Side-chain edits in a minibinder against a DUF1311 domain-containing protein

The target, a DUF1311 domain-containing protein from Synechococcales: MRHVLTLSLACCWLTAPVMAAEVEACRNLLEQRNALAEQAMKAEIALVRTTRERICPVLSQQADGANANDHNETTIDYQALIECRRKAEEQLLRSRRVFYVNIQQFRFYTAAGAKLARQADGLMQQMQDQECPQLR

The starting binder, of 94 residues: MKKIPFAFNIDGRSFYEDSVEGGKIYIKALLIKYGVSKEEQKKILKKFDELAEKSIDLLAEYIEKVLKKLDIEVVNVEKIGSFIVVTVKEKEKK

Backbone model:
Amino acid sequence: MRHVLTLSLACCWLTAPVMAAEVEACRNLLEQRNALAEQAMKAEIALVRTTRERICPVLSQQADGANANDHNETTIDYQALIECRRKAEEQLLRSRRVFYVNIQQFRFYTAAGAKLARQADGLMQQMQDQECPQLR
Amino acid sequence: MKKIPFAFNIDGRSFYEDSVEGGKIYIKALLIKYGVSKEEQKKILKKFDELAEKSIDLLAEYIEKVLKKLDIEVVNVEKIGSFIVVTVKEKEKK
């Protein structure tokens, strides 16, 4: 009979190490997901940059870097720059085909990043399925 | 000067940048679109630069705070690896 009380106290102690192990496992999943998502986005940014440089003048360092005191000097330049970059993105997606879509963020991936993005979203689903806490 | 990669989605269009200057292009464009005064734009972009030198986490939080004050749907602002990921949509018609 006295061993039953001891077992109850031991259960409280055992749950603390188990909870720490669950948080660590969830943190590892989050780190893996973030690495894959980052690699997917890096692969896509390289393609977007190439398309943008072919179609649009490179004004990013000139649009803001020409004079820090003239942020509104070329309001038309900012809108035209964004519109050209939108057209470059559309051309990229039409020419290379969309292979994966992250529906939550409306983010489109070509073959360059699609496998990595799909794998990253699979890890997010796994974290959700095992009820990982919000990690910070 | 600092290399901070951004992934924007604005009204269903993806934009990638790999510099603070690149990221500011889209932030300024949104501020202009939603009628933020030139004085306030200057303050916001200055704060953007200051936080970019201090902490990417603080910068992401500030971006979300700024965008939530606009009449725009902020779907997501988060840090993923080294990326600041920003997703916004125009709010539904009345």

The site spans a helical face of the target, including Met41, Ile45, Tyr78, Ile82 and several arginines, and the adjoining segment from Ile103 to Phe108. Every complex here is a model, and every binding outcome a prediction drawn from it. Each round edits the template, the best binder so far, which changes only where stated.

Round 1. Glu17Asp shortens a binder side chain that forms salt bridges with target Arg52 and Arg85. The edit is predicted to weaken the interaction. Aspartate keeps only the Arg85 bridge, suggesting that glutamate's extra carbon helps it span both arginines.

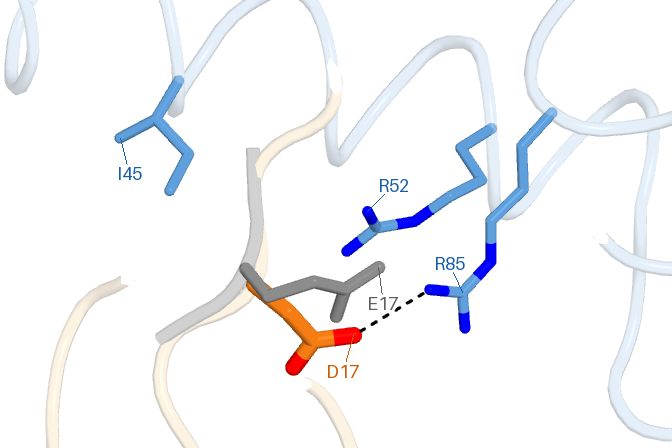
Glu17Asp beside target Arg52 and Arg85, with the old side chain gray, the new one orange and target residues blue. Only one of the repeated predictions is pictured each time, with dashes for its possible hydrogen bonds; the text counts only contacts that most of the models share.

Round 2. In Ala7Lys + Ser14Phe + Ile32Lys, the alanine's backbone hydrogen-bonds to target Arg107, the serine grazes the target, and the isoleucine has no steady partner. Predicted binding is on par with the template. The pose shifts, with Lys7 against target Met41 and Phe106 and Phe14 against Glu89 and Gln105 to Arg107. Contacts lost elsewhere may offset this packing.

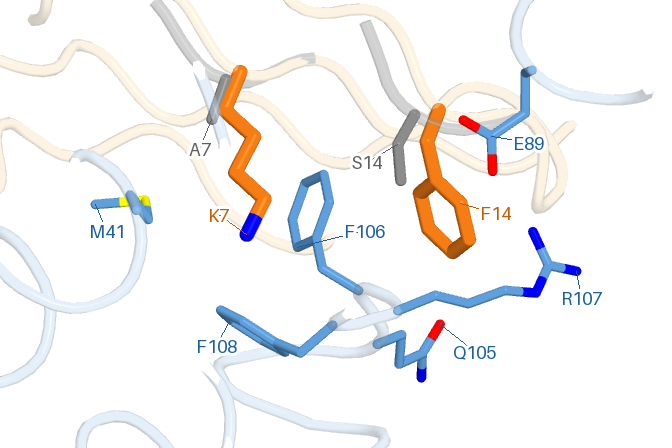
Ser14Phe and Ala7Lys with target Met41, Glu89, Phe106 and Arg107.

Round 3. Ile80Glu puts a charge where the binder rests on target Asn34 and Met41. The modeled complex is about as stable as before. Glu80 pairs with target Arg33 and Arg107, while binder Glu78 loses its own bridge to Arg33, so one set of contacts seems to replace another.

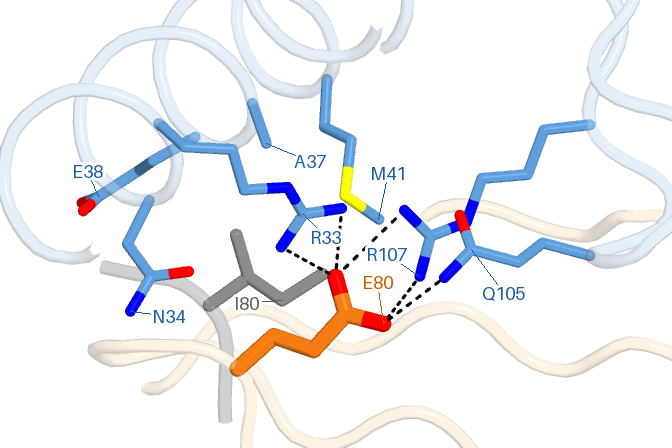
Ile80Glu with target Arg33, Asn34, Met41 and Arg107.

Round 4. Asn9Lys replaces a residue that lies against target Phe106 and hydrogen-bonds to its backbone. Predicted affinity falls. Lysine makes little contact, and its positive charge may be unwelcome near target Arg107.

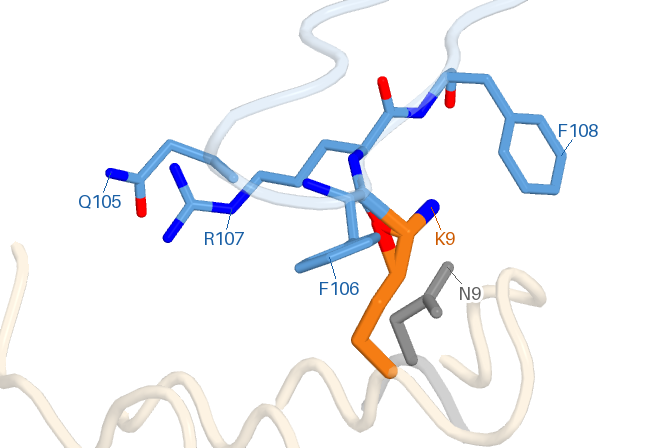
Asn9Lys beside target Phe106 and Arg107.

Round 5. Tyr16Arg + Lys38Leu + Ile80Leu alters a tyrosine covering target Met41, Glu44, Ile45 and Val48, a lysine without steady contacts, and the isoleucine on Asn34 and Met41. Binding is expected to decline. Arg16 gains a salt bridge to target Glu89 but keeps only Ile45 of that patch, and both leucines merely brush the target. Reduced nonpolar packing is a plausible cause.

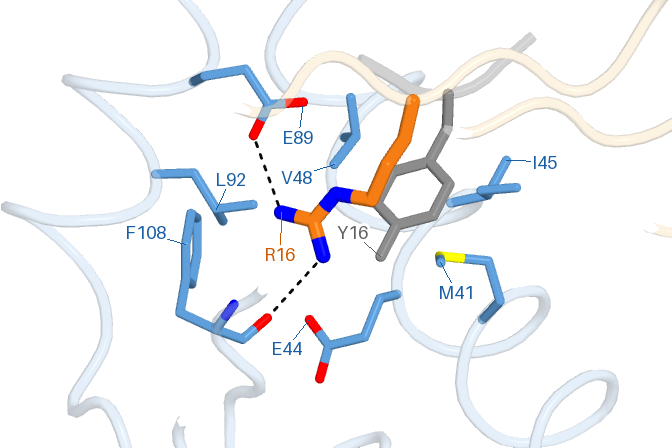
Tyr16Arg with target Met41, Ile45, Val48 and Glu89.

Round 6. Gly81Ala adds a methyl group to a binder loop that skims target Asn34 and Glu38. This binder is predicted to engage about as tightly as the template. Alanine settles against both residues, apparently fitting without adding much.

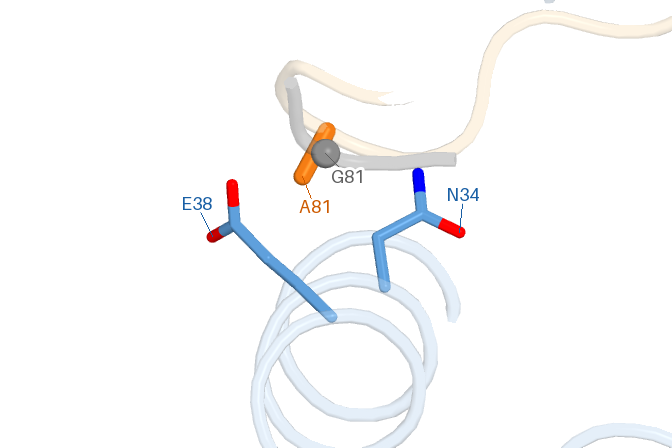
Gly81Ala beside target Asn34 and Glu38.

Round 7. Ser14Gln lengthens a side chain that scarcely reaches target Glu89 and Phe106 to Phe108. The edit strengthens the predicted interaction and is carried forward in a new template. Glutamine packs against target Glu89 and Phe108, hydrogen-bonding to the former and to the latter's backbone. Its length and amide probably let it link these two parts of the site.

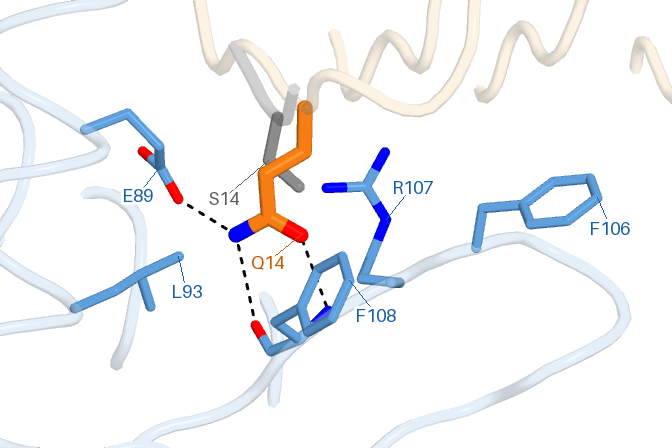
Ser14Gln with target Glu89 and Phe108.

Round 8. Glu17Asp + Ser82Val + Phe83Leu changes the binder's partner for target Arg52 and Arg85, a serine hydrogen-bonded to Glu38, and a ring lying across Glu38, Met41, Lys42 and Ile45. Predicted binding is far inferior to the template's. Asp17 now reaches three arginines, but Val82 loses the hydrogen bonds and Leu83 touches only target Met41. Those losses may matter, although the edits cannot be separated.

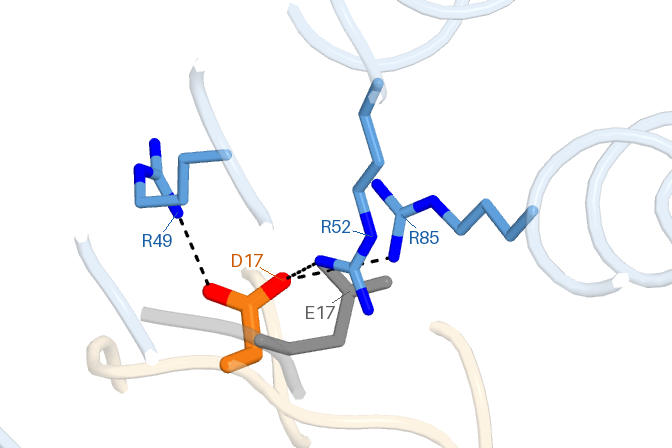
Glu17Asp with target Arg49, Arg52 and Arg85.

Round 9. Phe15Leu removes a ring seated on target Ile82, Arg85 and Arg86. The modeled complex is destabilized. Leucine retains only Arg86, suggesting that a broad, flat side chain better covers the isoleucine and the arginine stems.

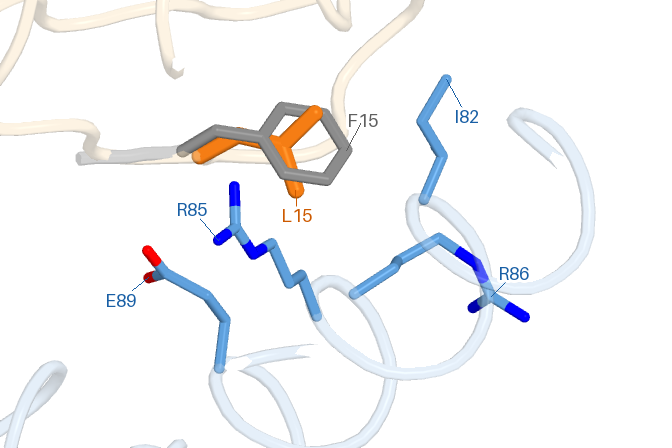
Phe15Leu with target Ile82, Arg85 and Arg86.

Round 10. Ala7Asp + Phe15Met + Lys28Gln changes the same ring, an alanine lightly touching target Met41 and Arg107, and a lysine resting on Tyr78. Predicted affinity drops sharply. No reliable pose emerges, so contacts cannot explain the result.

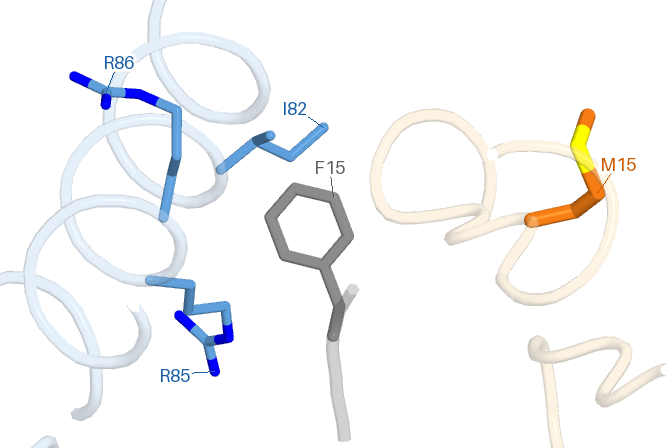
Phe15Met, with the variant laid onto the earlier design's pose, beside target Ile82, Arg85 and Arg86.

Round 11. Tyr16Gln + Glu17His + Asp18Gly replaces the tyrosine on the target's Met41 patch and the two acids paired with Arg49, Arg52 and Arg85. Binding is expected to be greatly reduced. The pose shifts and all three new residues make only glancing contact, probably because aromatic packing and charge pairing disappear together.

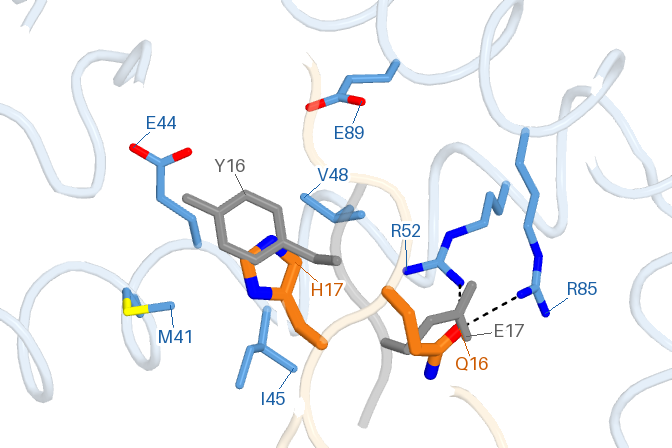
Tyr16Gln and Glu17His with target Met41, Ile45, Arg52 and Arg85.

Round 12. Glu17Leu + Glu21Gly + Glu78Leu removes three binder acids: the first bridges target Arg52 and Arg85, the second has no steady partner, and the third binds Arg33 and Gln105. The variant is predicted to engage less tightly than the template. In a shifted pose, Leu17 leans on target Arg85 and the other two hardly touch. Lost salt bridges are a likely contributor.

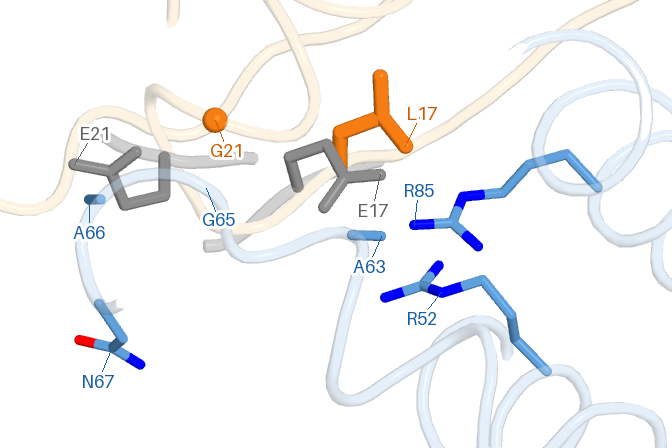
Glu17Leu and Glu21Gly with target Arg52, Ala63, Gly65 and Arg85.

Round 13. Phe15Trp + Glu61Trp + Ser82Lys alters the ring on target Ile82, Arg85 and Arg86, a glutamate without steady contacts, and the serine bonded to Glu38. Together they weaken the predicted interaction. Trp15 keeps the ring's partners, Trp61 finds none, and Lys82 holds target Glu38 only through its backbone. The missing serine hydroxyl may contribute.

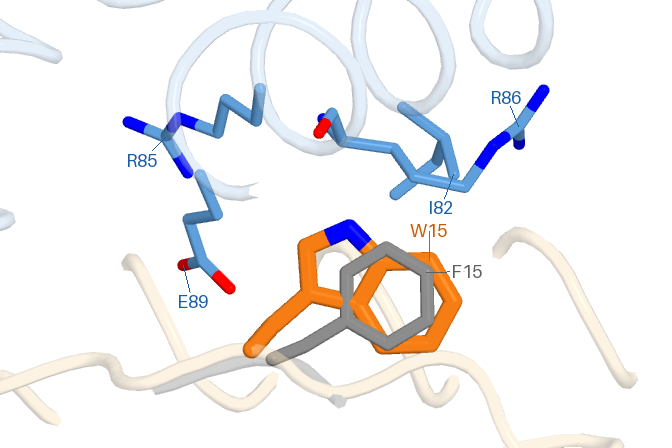
Phe15Trp with target Ile82, Arg85 and Arg86.

Round 14. Ala7Leu enlarges a residue at the fringe of target Met41 and Arg107. In predicted binding, the variant roughly matches the template. Leucine packs against both, while binder Gln14 loses its packing on target Glu89, perhaps cancelling the gain.

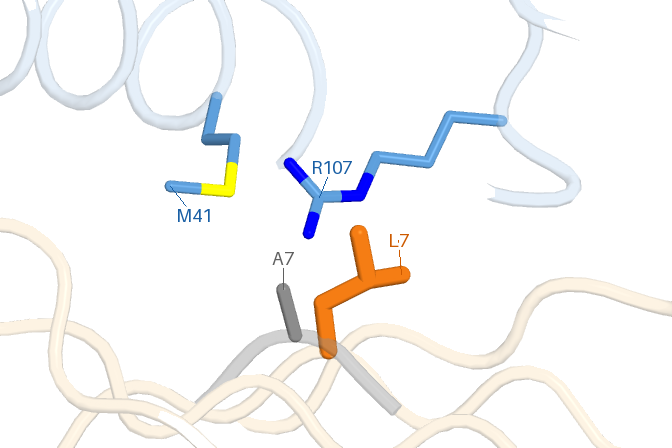
Ala7Leu beside target Met41 and Arg107.

Round 15. Gln14Ala trims away the amide that links target Glu89 and Phe108. The complex is less stable when modeled. Alanine makes neither hydrogen bond and little contact, supporting the inference that the glutamine side chain helps this template.

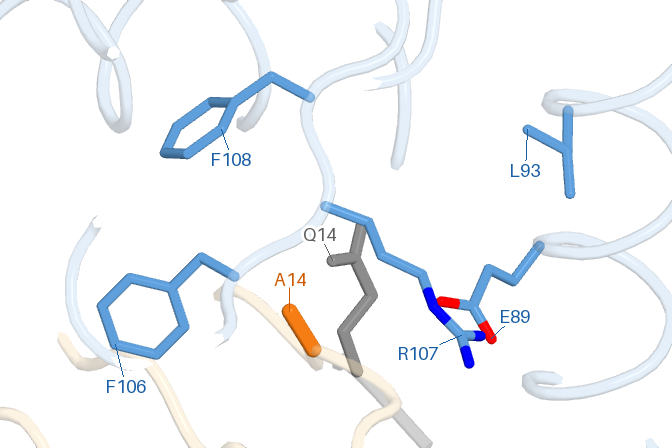
Gln14Ala with target Glu89 and Phe108.

Round 16. Lys3Asp + Asn9Met + Gln14Phe changes a lysine with no steady contact and the two amides bonded to the backbone of target Phe106 and Phe108. Predicted affinity is much reduced. Asp3 remains unengaged, Met9 rests on target Arg107, and Phe14 only grazes the surface. Phenylalanine was tolerated in round 2, so the combined loss of hydrogen bonds seems likelier to matter than its bulk.

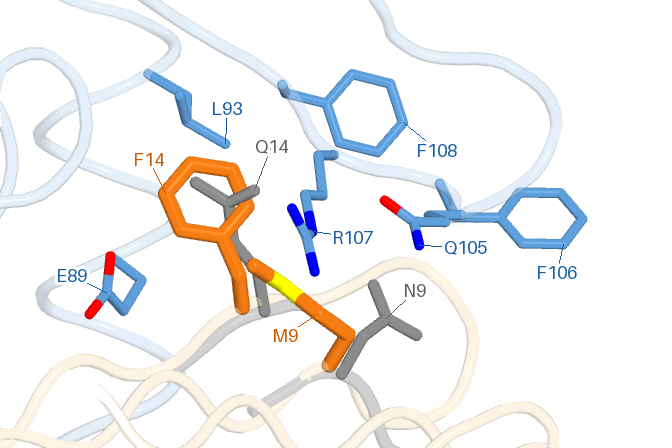
Gln14Phe and Asn9Met with target Glu89, Phe106, Arg107 and Phe108.

Round 17. Asn9Glu + Arg13Tyr + Gln14Ser replaces those same amides and a binder arginine that pairs with target Glu90 but sits close to Arg86. Binding is expected to improve, and all three edits enter the template. The pose shifts: Glu9 lies against target Phe106, Tyr13 covers Arg86, Glu89 and Glu90 while hydrogen-bonding to Glu90, and Ser14 bonds to Glu89 and the backbone of Arg107. Relief of repulsion from Arg86 may help, though no edit is tested alone.

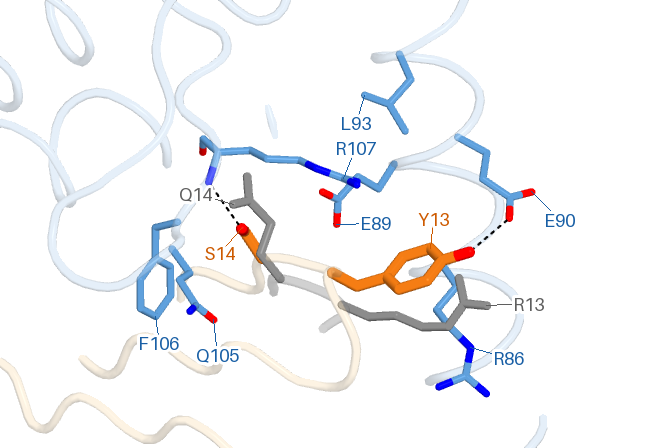
Gln14Ser and Arg13Tyr with target Arg86, Glu89, Glu90 and Arg107.

Round 18. Glu21Ile + Lys33Arg + Ile80Phe changes binder residues that respectively touch target Asn67, sit near the like charge of Arg86, and rest on Asn34 and Met41. This binder is predicted to hold less tightly than the template. Ile21 loses contact and the charge conflict persists, while Phe80 spreads across the target from Arg33 to Met41 and reaches Ile103. The contacts offer no clear explanation.

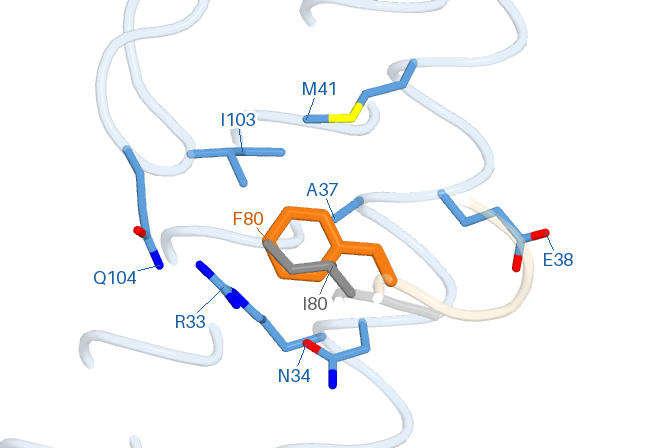
Ile80Phe with target Arg33, Asn34, Met41 and Ile103.

Round 19. Glu9Gln + Asp18Glu + Ile80Val alters the binder's contacts with target Phe106, with Ile45 and Arg49, and with Asn34 and Met41. These conservative edits greatly weaken the predicted interaction. Gln9 now lies near target Arg49, Glu18 pairs with Arg33, and Val80 sits on Ile45 and Val48. Such different partners suggest that the binder has reseated, with no single edit identifiably responsible.

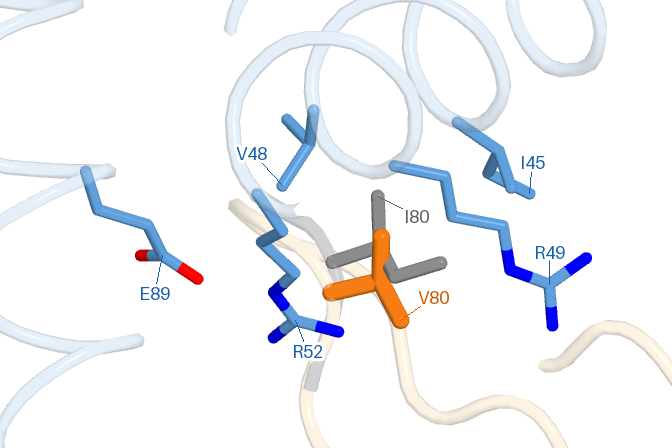
Ile80Val, with the old binder laid onto the new pose, near target Ile45, Val48 and Arg49.

The best design overall comes from round 17: MKKIPFAFEIDGYSFYEDSVEGGKIYIKALLIKYGVSKEEQKKILKKFDELAEKSIDLLAEYIEKVLKKLDIEVVNVEKIGSFIVVTVKEKEKK

With serine restored at position 14, it differs from the start only by Asn9Glu + Arg13Tyr. Its predicted binding is far better than the start's, and its interface is modeled with confidence.

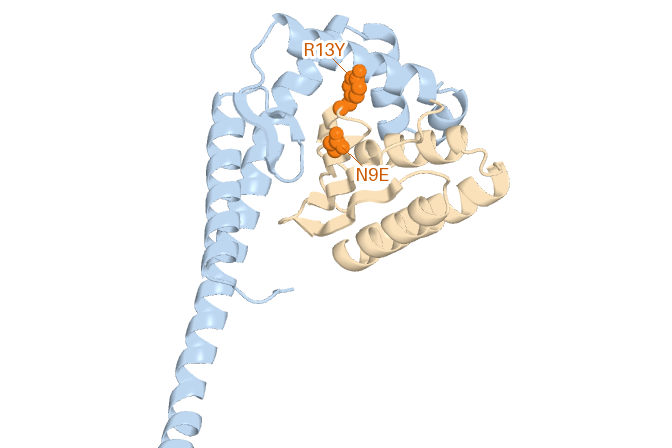
The final complex, with the target pale blue, the binder pale orange and side chains that differ from the start as orange spheres.

The predictions favor an interface carried by binder positions 13 to 18, with aromatic rings beside acids. Binder Tyr13 and Phe15 cover the target's Arg85 to Glu90 stretch, Tyr16 covers Met41 and Phe106, and Glu17 and Asp18 pair with Arg49, Arg52 and Arg85. Position 14 suits a hydrogen-bonding side chain, glutamine alongside binder Asn9 and Arg13 or serine alongside Glu9 and Tyr13. On the flanks, the best model retains binder Ser82 and Phe83 against target Glu38 and Met41, and Ile25 and Lys28 against target Tyr78, although these are never varied alone.

The predictions disfavor lysine at binder position 9, leucine at 15, a shorter acid at 17, and combinations that strip away the rings or acids. Extra bulk at positions 7 and 81 adds contacts without a predicted benefit.